# Fitting a nanobody to a helical surface of a DUF6017 protein

How do you cover a patch of greasy helical side chains while leaving the polar groups around it satisfied? That was the problem posed by this site on a DUF6017 domain-containing protein from Faecalibacterium prausnitzii.

The target sequence: MLLRACPDDEDTIYQIVDLLVDTCSTKRKLLRVAGDDKPAEVVRSRFMKLNADHIRFVLKCLAESTAPVRNIKQYLLAALYNAPTTMQRYYQNQTNHDLLNRG

The starting nanobody: QVQLVETGGGLVQPGGSLRLSCAASGFENVLDLVGWARQVPGKGLEWVSYINIVGVAYYQSSVKGRFTISRDNAKSTVYLQMNSLKPEDTAVYYCARGSFLRGVLRGGPPFEYWGQGTQVTVSS

This is the structural model for those sequences.
Amino acid sequence: MLLRACPDDEDTIYQIVDLLVDTCSTKRKLLRVAGDDKPAEVVRSRFMKLNADHIRFVLKCLAESTAPVRNIKQYLLAALYNAPTTMQRYYQNQTNHDLLNRG
Amino acid sequence: QVQLVETGGGLVQPGGSLRLSCAASGFENVLDLVGWARQVPGKGLEWVSYINIVGVAYYQSSVKGRFTISRDNAKSTVYLQMNSLKPEDTAVYYCARGSFLRGVLRGGPPFEYWGQGTQVTVSS
Repeated sequence: MLLRACPDDEDTIYQIVDLLVDTCSTKRKLLRVAGDDKPAEVVRSRFMKLNADHIRFVLKCLAESTAPVRNIKQYLLAALYNAPTTMQRYYQNQTNHDLLNRG
Repeated sequence: QVQLVETGGGLVQPGGSLRLSCAASGFENVLDLVGWARQVPGKGLEWVSYINIVGVAYYQSSVKGRFTISRDNAKSTVYLQMNSLKPEDTAVYYCARGSFLRGVLRGGPPFEYWGQGTQVTVSS
């Protein structure tokens, strides 16, 4: 079990794995991600590069959300799709902030 | 190249415990799996348990509740804690690597690489 403090995180992690397997196994040409139709091969390529840090980042973002999530699978699909870019920008901004503050 | 090296086998009495270790490097993707398969004498190779990099673990029904798989990503090591061992658990245990997609898409065991094996014998 990855998280014991919140049982909902265990369910989310299983849902993430199921979503990734389903998405990467699809025969469809287009997938709806974050309100936009994307080529399935592009989505698959991104999902096959996800690592543990990306998953932890998505869980962090979900835990920090104060708004109700009405469709958890649609939310996770978008968050996972964007995680490599969003996480990279977050760490780049944090690195730039540190450099500016150490002057 | 991927290398899988098992340790920790041995002889134990029924009800005893063993911990198997597998040095398993070279996988970072959430869809990659590392786990254990076993070759029971006179039978084919069967899967036992597998785990991915985020800790999602699966167990064959015959070992669920008795065996626990875990991983230490910093050491690139996967462990199988085997408790309440039975004579039926006697087998050569292989650390194995594969993918969720291999198992799901092909309808078979998810593993495509495995190590040399370590003998586990449960006998009075």

All structures and outcomes were computed rather than measured, so each change in binding reflects how a predictive model rated that variant's interface. Each candidate was compared with its parent, the best design up to then. Numbering runs sequentially along each chain, without an antibody scheme.

## Leucine 31 to tyrosine

With leucine 31 changed to tyrosine in CDR1, the modelled interface deteriorated. Leucine had grazed the target's Leu20, Val21 and Cys24, and the candidate could not be placed confidently. A large ring with a hydroxyl may have suited that nonpolar patch poorly.

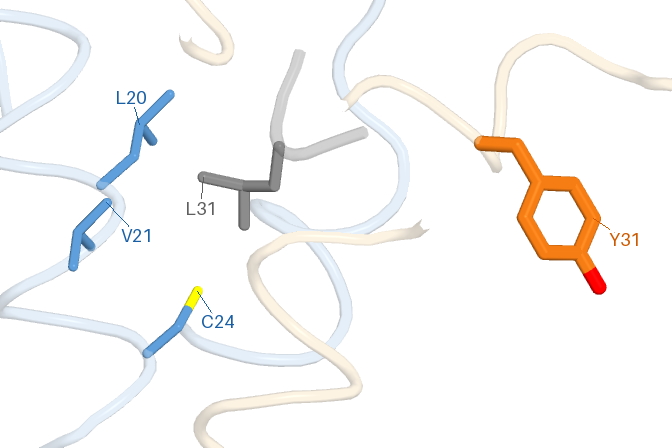
Leucine 31 (gray) to tyrosine (orange), laid onto the parent's pose, with target Leu20, Val21 and Cys24 in blue. Dashes in these pictures mark polar contacts in a single prediction; the discussion ignores those that don't recur across predictions.

## Leucine 31 to threonine, phenylalanine 100 to tyrosine

Pairing leucine 31 to threonine with phenylalanine 100 to tyrosine made the modelled interface worse. In CDR3, Phe100 had rested against the target's Val17 and Val21. Both mutations brought hydroxyls toward hydrocarbon, but no reliable pose emerged, and neither could be blamed alone.

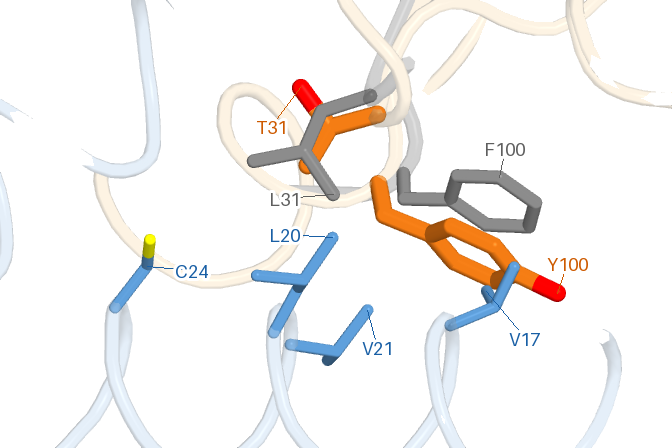
Leucine 31 to threonine and phenylalanine 100 to tyrosine, with target Val17, Leu20, Val21 and Cys24.

## Glutamate 28 to threonine

The modelled interface deteriorated on mutating glutamate 28 to threonine. This CDR1 residue had only brushed the target's Leu50, Asn51 and Ala52, too little to explain why the candidate's placement became uncertain.

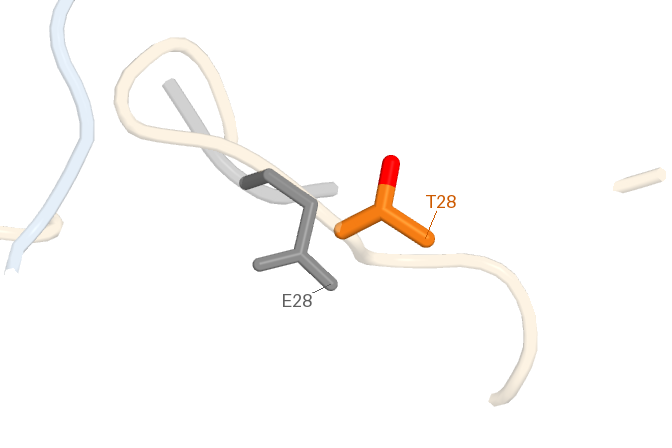
Glutamate 28 to threonine, laid onto the parent's pose.

## Isoleucine 53 to tyrosine, leucine 105 to glutamine

Together, isoleucine 53 to tyrosine and leucine 105 to glutamine set the modelled interface back. Ile53 in CDR2 had just reached target Ala52, while Leu105 in CDR3 lay against target Ser25. Without a dependable pose, the cause stayed open.

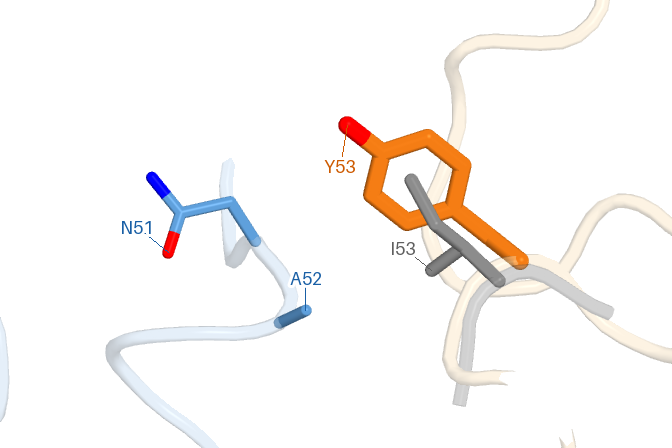
Isoleucine 53 to tyrosine, with target Asn51 and Ala52.

## Valine 56 to leucine

Changing valine 56 to leucine worsened the modelled interface. The CDR2 valine had sat against the target's Tyr14 and Val17, and the candidate found no convincing placement. Both side chains are hydrophobic, so length or branching was the likelier issue.

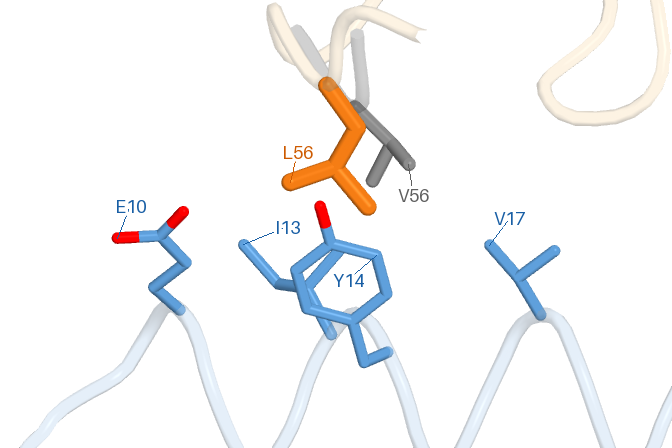
Valine 56 to leucine, with target Glu10, Ile13, Tyr14 and Val17.

## Valine 54 to glycine, tyrosine 58 to tryptophan

This candidate combined valine 54 to glycine with tyrosine 58 to tryptophan, and its modelled interface deteriorated. Val54 had nestled among target Leu2, Ala52 and Ile55, while Tyr58 skimmed target Val17. The pose became uncertain, perhaps through lost packing, added bulk or both.

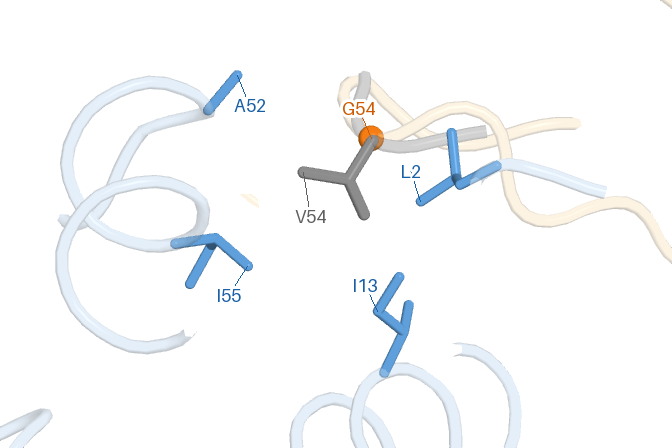
Valine 54 to glycine, laid onto the parent's pose, with target Leu2, Ile13, Ala52 and Ile55.

## Phenylalanine 100 to leucine, leucine 105 to arginine

With phenylalanine 100 to leucine and leucine 105 to arginine, the modelled interface improved. Leu100 kept target Val21 but let go of Val17, and Arg105 gave up target Ser25 without finding a steady partner. Those losses did not explain the gain, which belonged to the pair. Both mutations were carried forward.

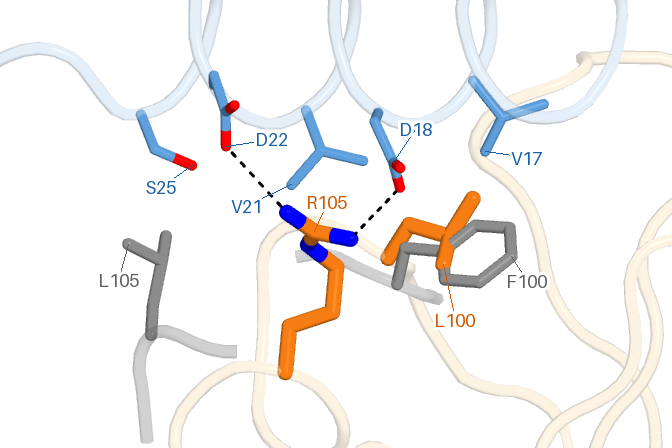
Phenylalanine 100 to leucine and leucine 105 to arginine, with target Val17, Asp18, Val21, Asp22 and Ser25.

## Tyrosine 58 to isoleucine

After tyrosine 58 to isoleucine, the modelled interface deteriorated sharply. Tyrosine had made only glancing contact with target Val17, yet its replacement left no trustworthy pose. The ring may have supported the shape of CDR2.

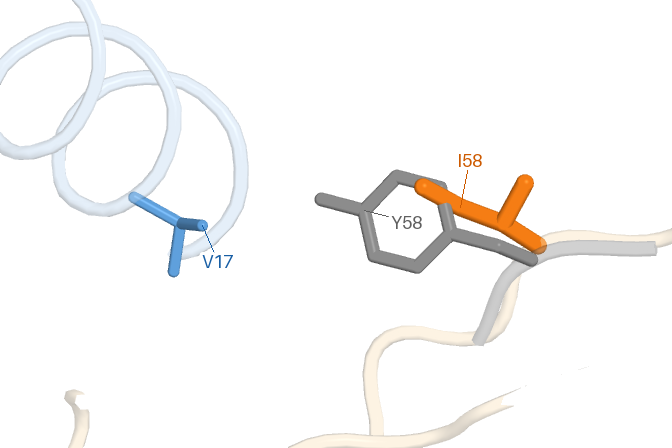
Tyrosine 58 to isoleucine, laid onto the parent's pose, with target Val17.

## Arginine 105 to glutamate

Reversing a charge, arginine 105 to glutamate, gave a poorer modelled interface. Neither residue held a steady target contact. Charges act at a distance, though, and the target's Asp18 and Asp22 may have repelled glutamate.

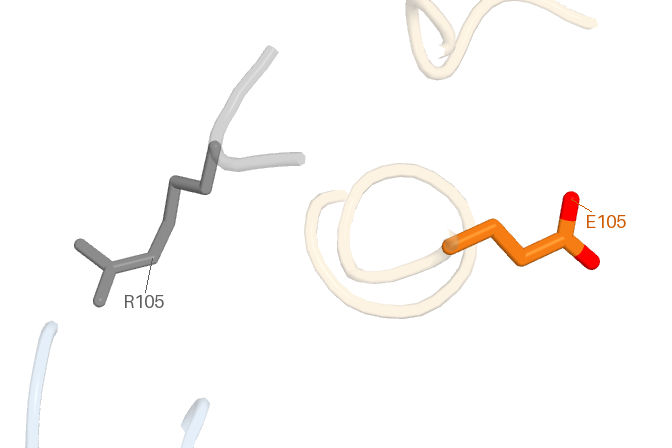
Arginine 105 to glutamate, with the parent laid onto the candidate's pose.

## Proline 109 to methionine

Proline 109 to methionine improved the modelled interface and was kept. Neither CDR3 residue engaged the target consistently. Elsewhere, the binder's Asn29 gained packing against target Lys49 and lost hydrogen bonds to the backbone of Met48 and Leu50. The benefit was presumably indirect, perhaps from freeing the loop of proline's constraint.

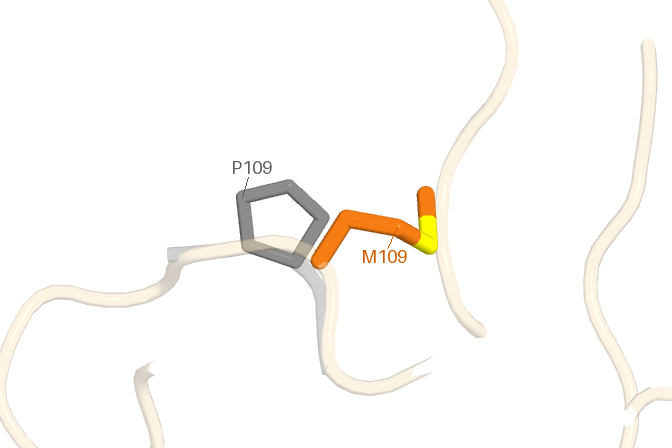
Proline 109 to methionine in close-up.

## Isoleucine 51 to tryptophan

The modelled interface became much worse with isoleucine 51 to tryptophan. Either side chain met target Met1, but the binder's Asn29, Val54 and Leu101 lost their respective contacts with target Lys49, Ile13 and Met48. Extra bulk in CDR2 may have shifted all three loops against the site.

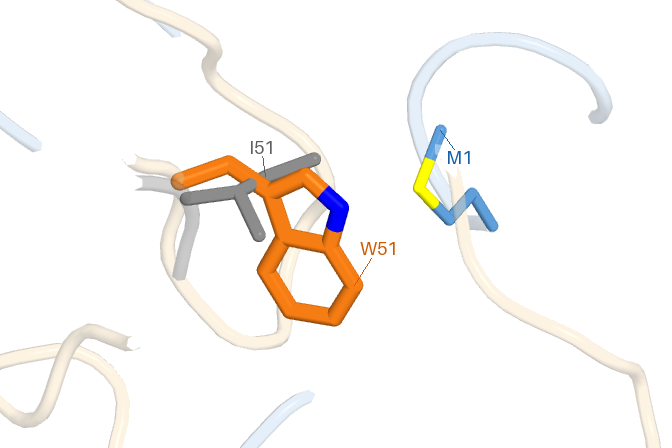
Isoleucine 51 to tryptophan, with target Met1.

## Valine 30 to lysine, valine 56 to phenylalanine

Valine 30 to lysine, alongside valine 56 to phenylalanine, caused a large deterioration in the modelled interface. Val30 had fitted among target Leu20, Leu50, Asn51 and Ile55, with a backbone hydrogen bond to Leu50, while Val56 covered target Tyr14 and Val17. No credible pose remained, and either the charge or the ring could have been responsible.

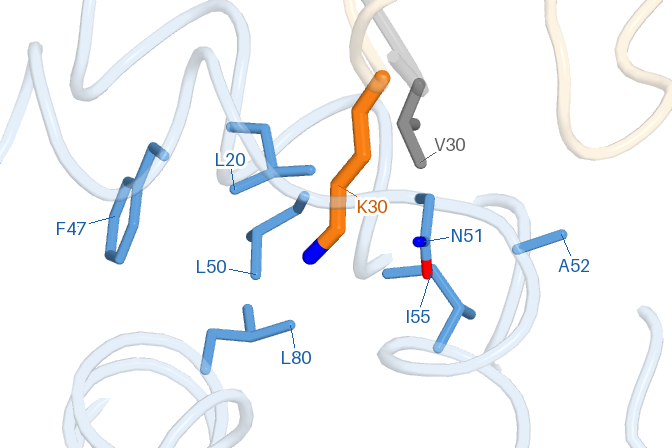
Valine 30 to lysine, laid onto the parent's pose, with target residues including Leu20, Leu50, Asn51 and Ile55.

## Leucine 100 to phenylalanine, arginine 105 to leucine

Returning leucine 100 to phenylalanine and arginine 105 to leucine worsened the modelled interface greatly. Phe100 regained target Val17, and position 105 traded a faint touch on target Asp22 for packing against Ser25. Meanwhile the binder's Val30 lost target Leu20, so local gains may have cost fit elsewhere.

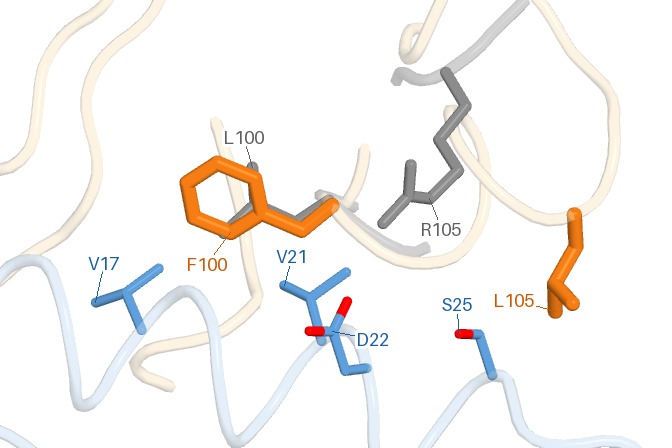
Leucine 100 to phenylalanine and arginine 105 to leucine, with target Val17, Val21, Asp22 and Ser25.

## Asparagine 29 to threonine

On mutating asparagine 29 to threonine, the modelled interface improved, and this candidate became the parent. Threonine kept target Lys49 but released Met48, while the binder's Val30 and Val56 lost packing against target Leu50 and Val17, respectively. The contacts offered no clear reason for the gain.

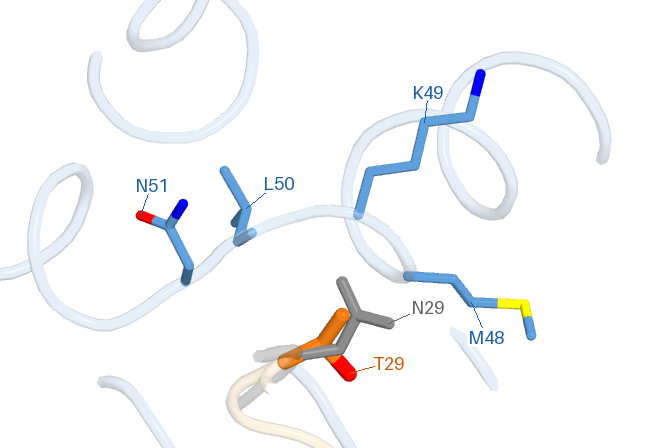
Asparagine 29 to threonine, with target Met48, Lys49, Leu50 and Asn51.

## Valine 54 to leucine

Valine 54 to leucine left the modelled interface essentially unchanged. Leucine preserved the contacts with target Leu2, Ala52 and Ile55 and the backbone hydrogen bond to Leu3, and also reached Ile13. There seemed to be room for another carbon but no reward, so valine stayed.

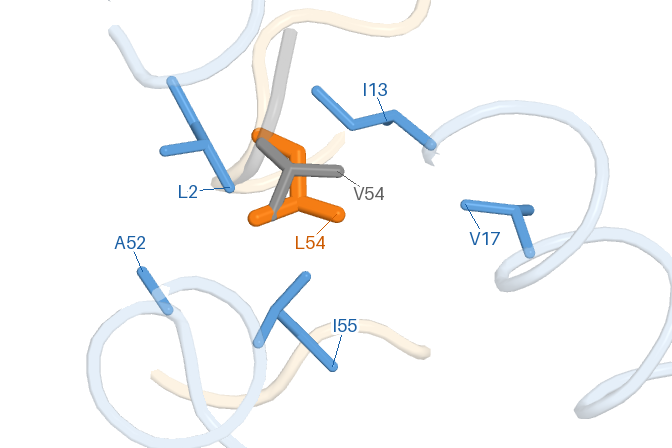
Valine 54 to leucine, with target Leu2, Ile13, Val17, Ala52 and Ile55.

## Leucine 31 to phenylalanine

With leucine 31 to phenylalanine, the modelled interface deteriorated steeply. Leucine by now lay against target Leu20 and Met48, and the ring added Val21, Cys24 and Phe47. Despite other packing gains, the binder's Val30 lost target Leu20, and its Val54 lost the hydrogen bond to target Leu3. The ring may have acted as a wedge.

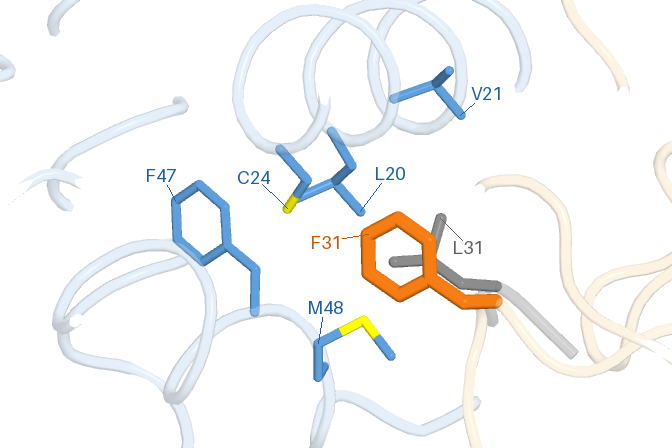
Leucine 31 to phenylalanine, with target Leu20, Val21, Cys24, Phe47 and Met48.

## Leucine 31 to isoleucine

Leucine 31 to isoleucine produced a worse modelled interface. The isomer merely grazed target Leu20, Phe47 and Met48. The binder's Val56 regained target Val17, but its Ile51 lost target Met1. With size unchanged, the position of the branch appeared to matter.

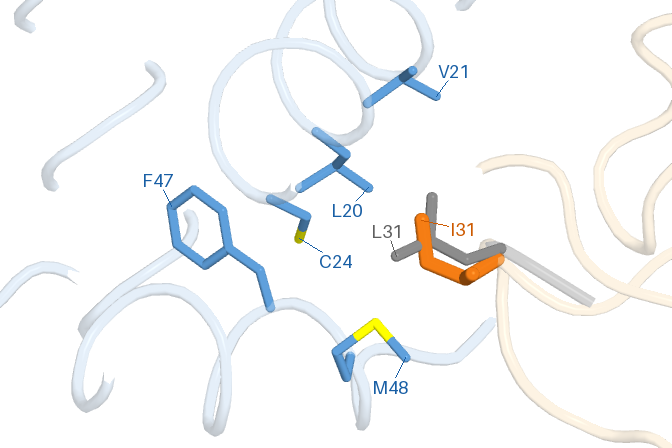
Leucine 31 to isoleucine, with target Leu20, Val21, Cys24, Phe47 and Met48.

## Valine 30 to lysine

On its own, valine 30 to lysine severely degraded the modelled interface. Valine had been tucked against target Leu20, Asn51 and Ile55, and the candidate could not be positioned reliably. Lysine thus did harm without a second mutation, plausibly because a long, charged chain is costly to bury.

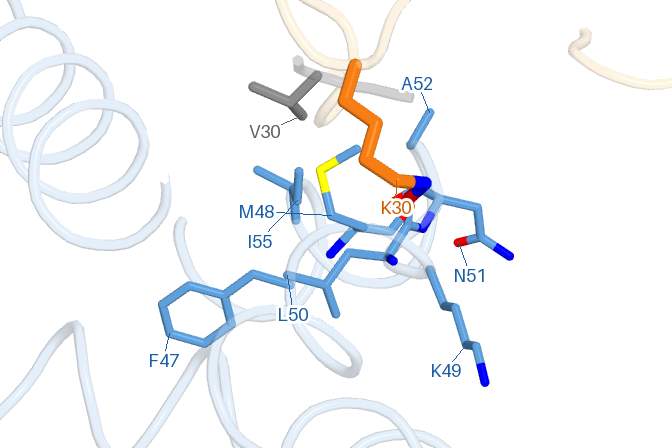
Valine 30 to lysine, with target residues including Phe47, Leu50, Asn51 and Ile55.

## Glutamate 28 to leucine, leucine 100 to phenylalanine

Under glutamate 28 to leucine plus leucine 100 to phenylalanine, the modelled interface deteriorated. Position 28 still only brushed target Asn51, while Phe100 added target Val17 to Val21. Among other shifts, the binder's Ala57 backbone gained a hydrogen bond to target Tyr14, but the bond to target Leu3 and packing against Met1 disappeared. Loosening that end of the target may have outweighed the gains, though neither mutation was isolated.

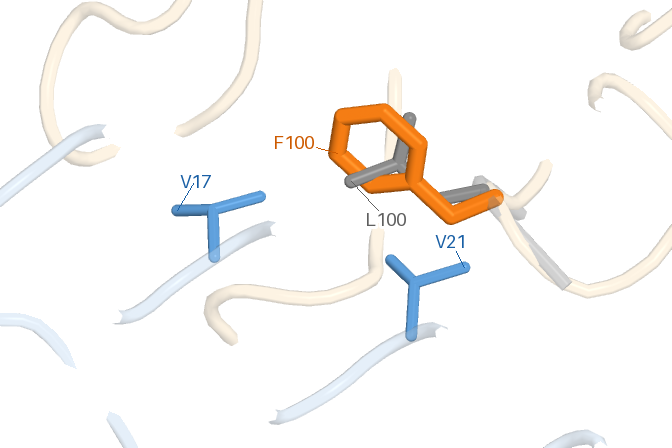
Leucine 100 to phenylalanine, with target Val17 and Val21.

## What the predictions favored

The best design combined asparagine 29 to threonine, phenylalanine 100 to leucine, leucine 105 to arginine and proline 109 to methionine. Its modelled interface was far better than the starting one and was predicted with moderate confidence.

Its sequence: QVQLVETGGGLVQPGGSLRLSCAASGFETVLDLVGWARQVPGKGLEWVSYINIVGVAYYQSSVKGRFTISRDNAKSTVYLQMNSLKPEDTAVYYCARGSLLRGVRRGGMPFEYWGQGTQVTVSS

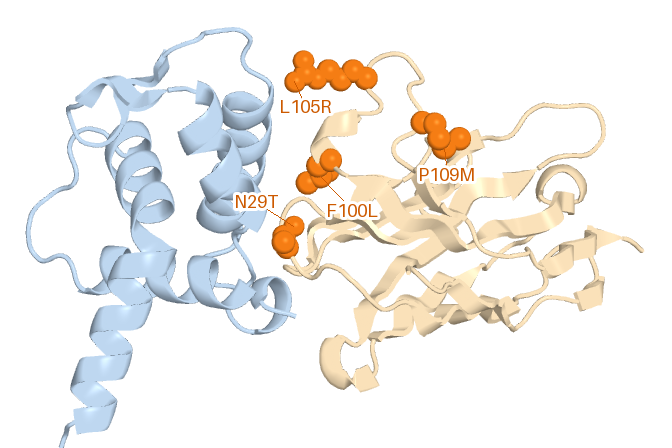
The final complex, with the target pale blue, the binder pale orange and the mutated side chains as orange spheres.

The predictions favored modestly sized aliphatic side chains on the binder. In CDR1, Val30 and Leu31 shared target Leu20, with Thr29 alongside on target Lys49. In CDR2, Val54 met target Leu2, Ala52 and Ile55, Val56 met target Tyr14, and Ile51 joined framework Arg71 on target Met1. Backbone hydrogen bonds tied Val30 and Val54 to target Leu50 and Leu3.

In CDR3, they favored Leu100 on target Val21, Leu101 on target Cys24 and Met48, and a positive Arg105, which finally formed a salt bridge with target Asp22. The binder's Glu28, Tyr58 and Met109 were preferred despite little or no direct contact.

They argued against lysine at 30, negative charge at 105, aromatic rings at 31 or 51, and even conservative swaps at 31 and 56. Extra local contacts were a poor bargain when they came with a disturbed fit elsewhere.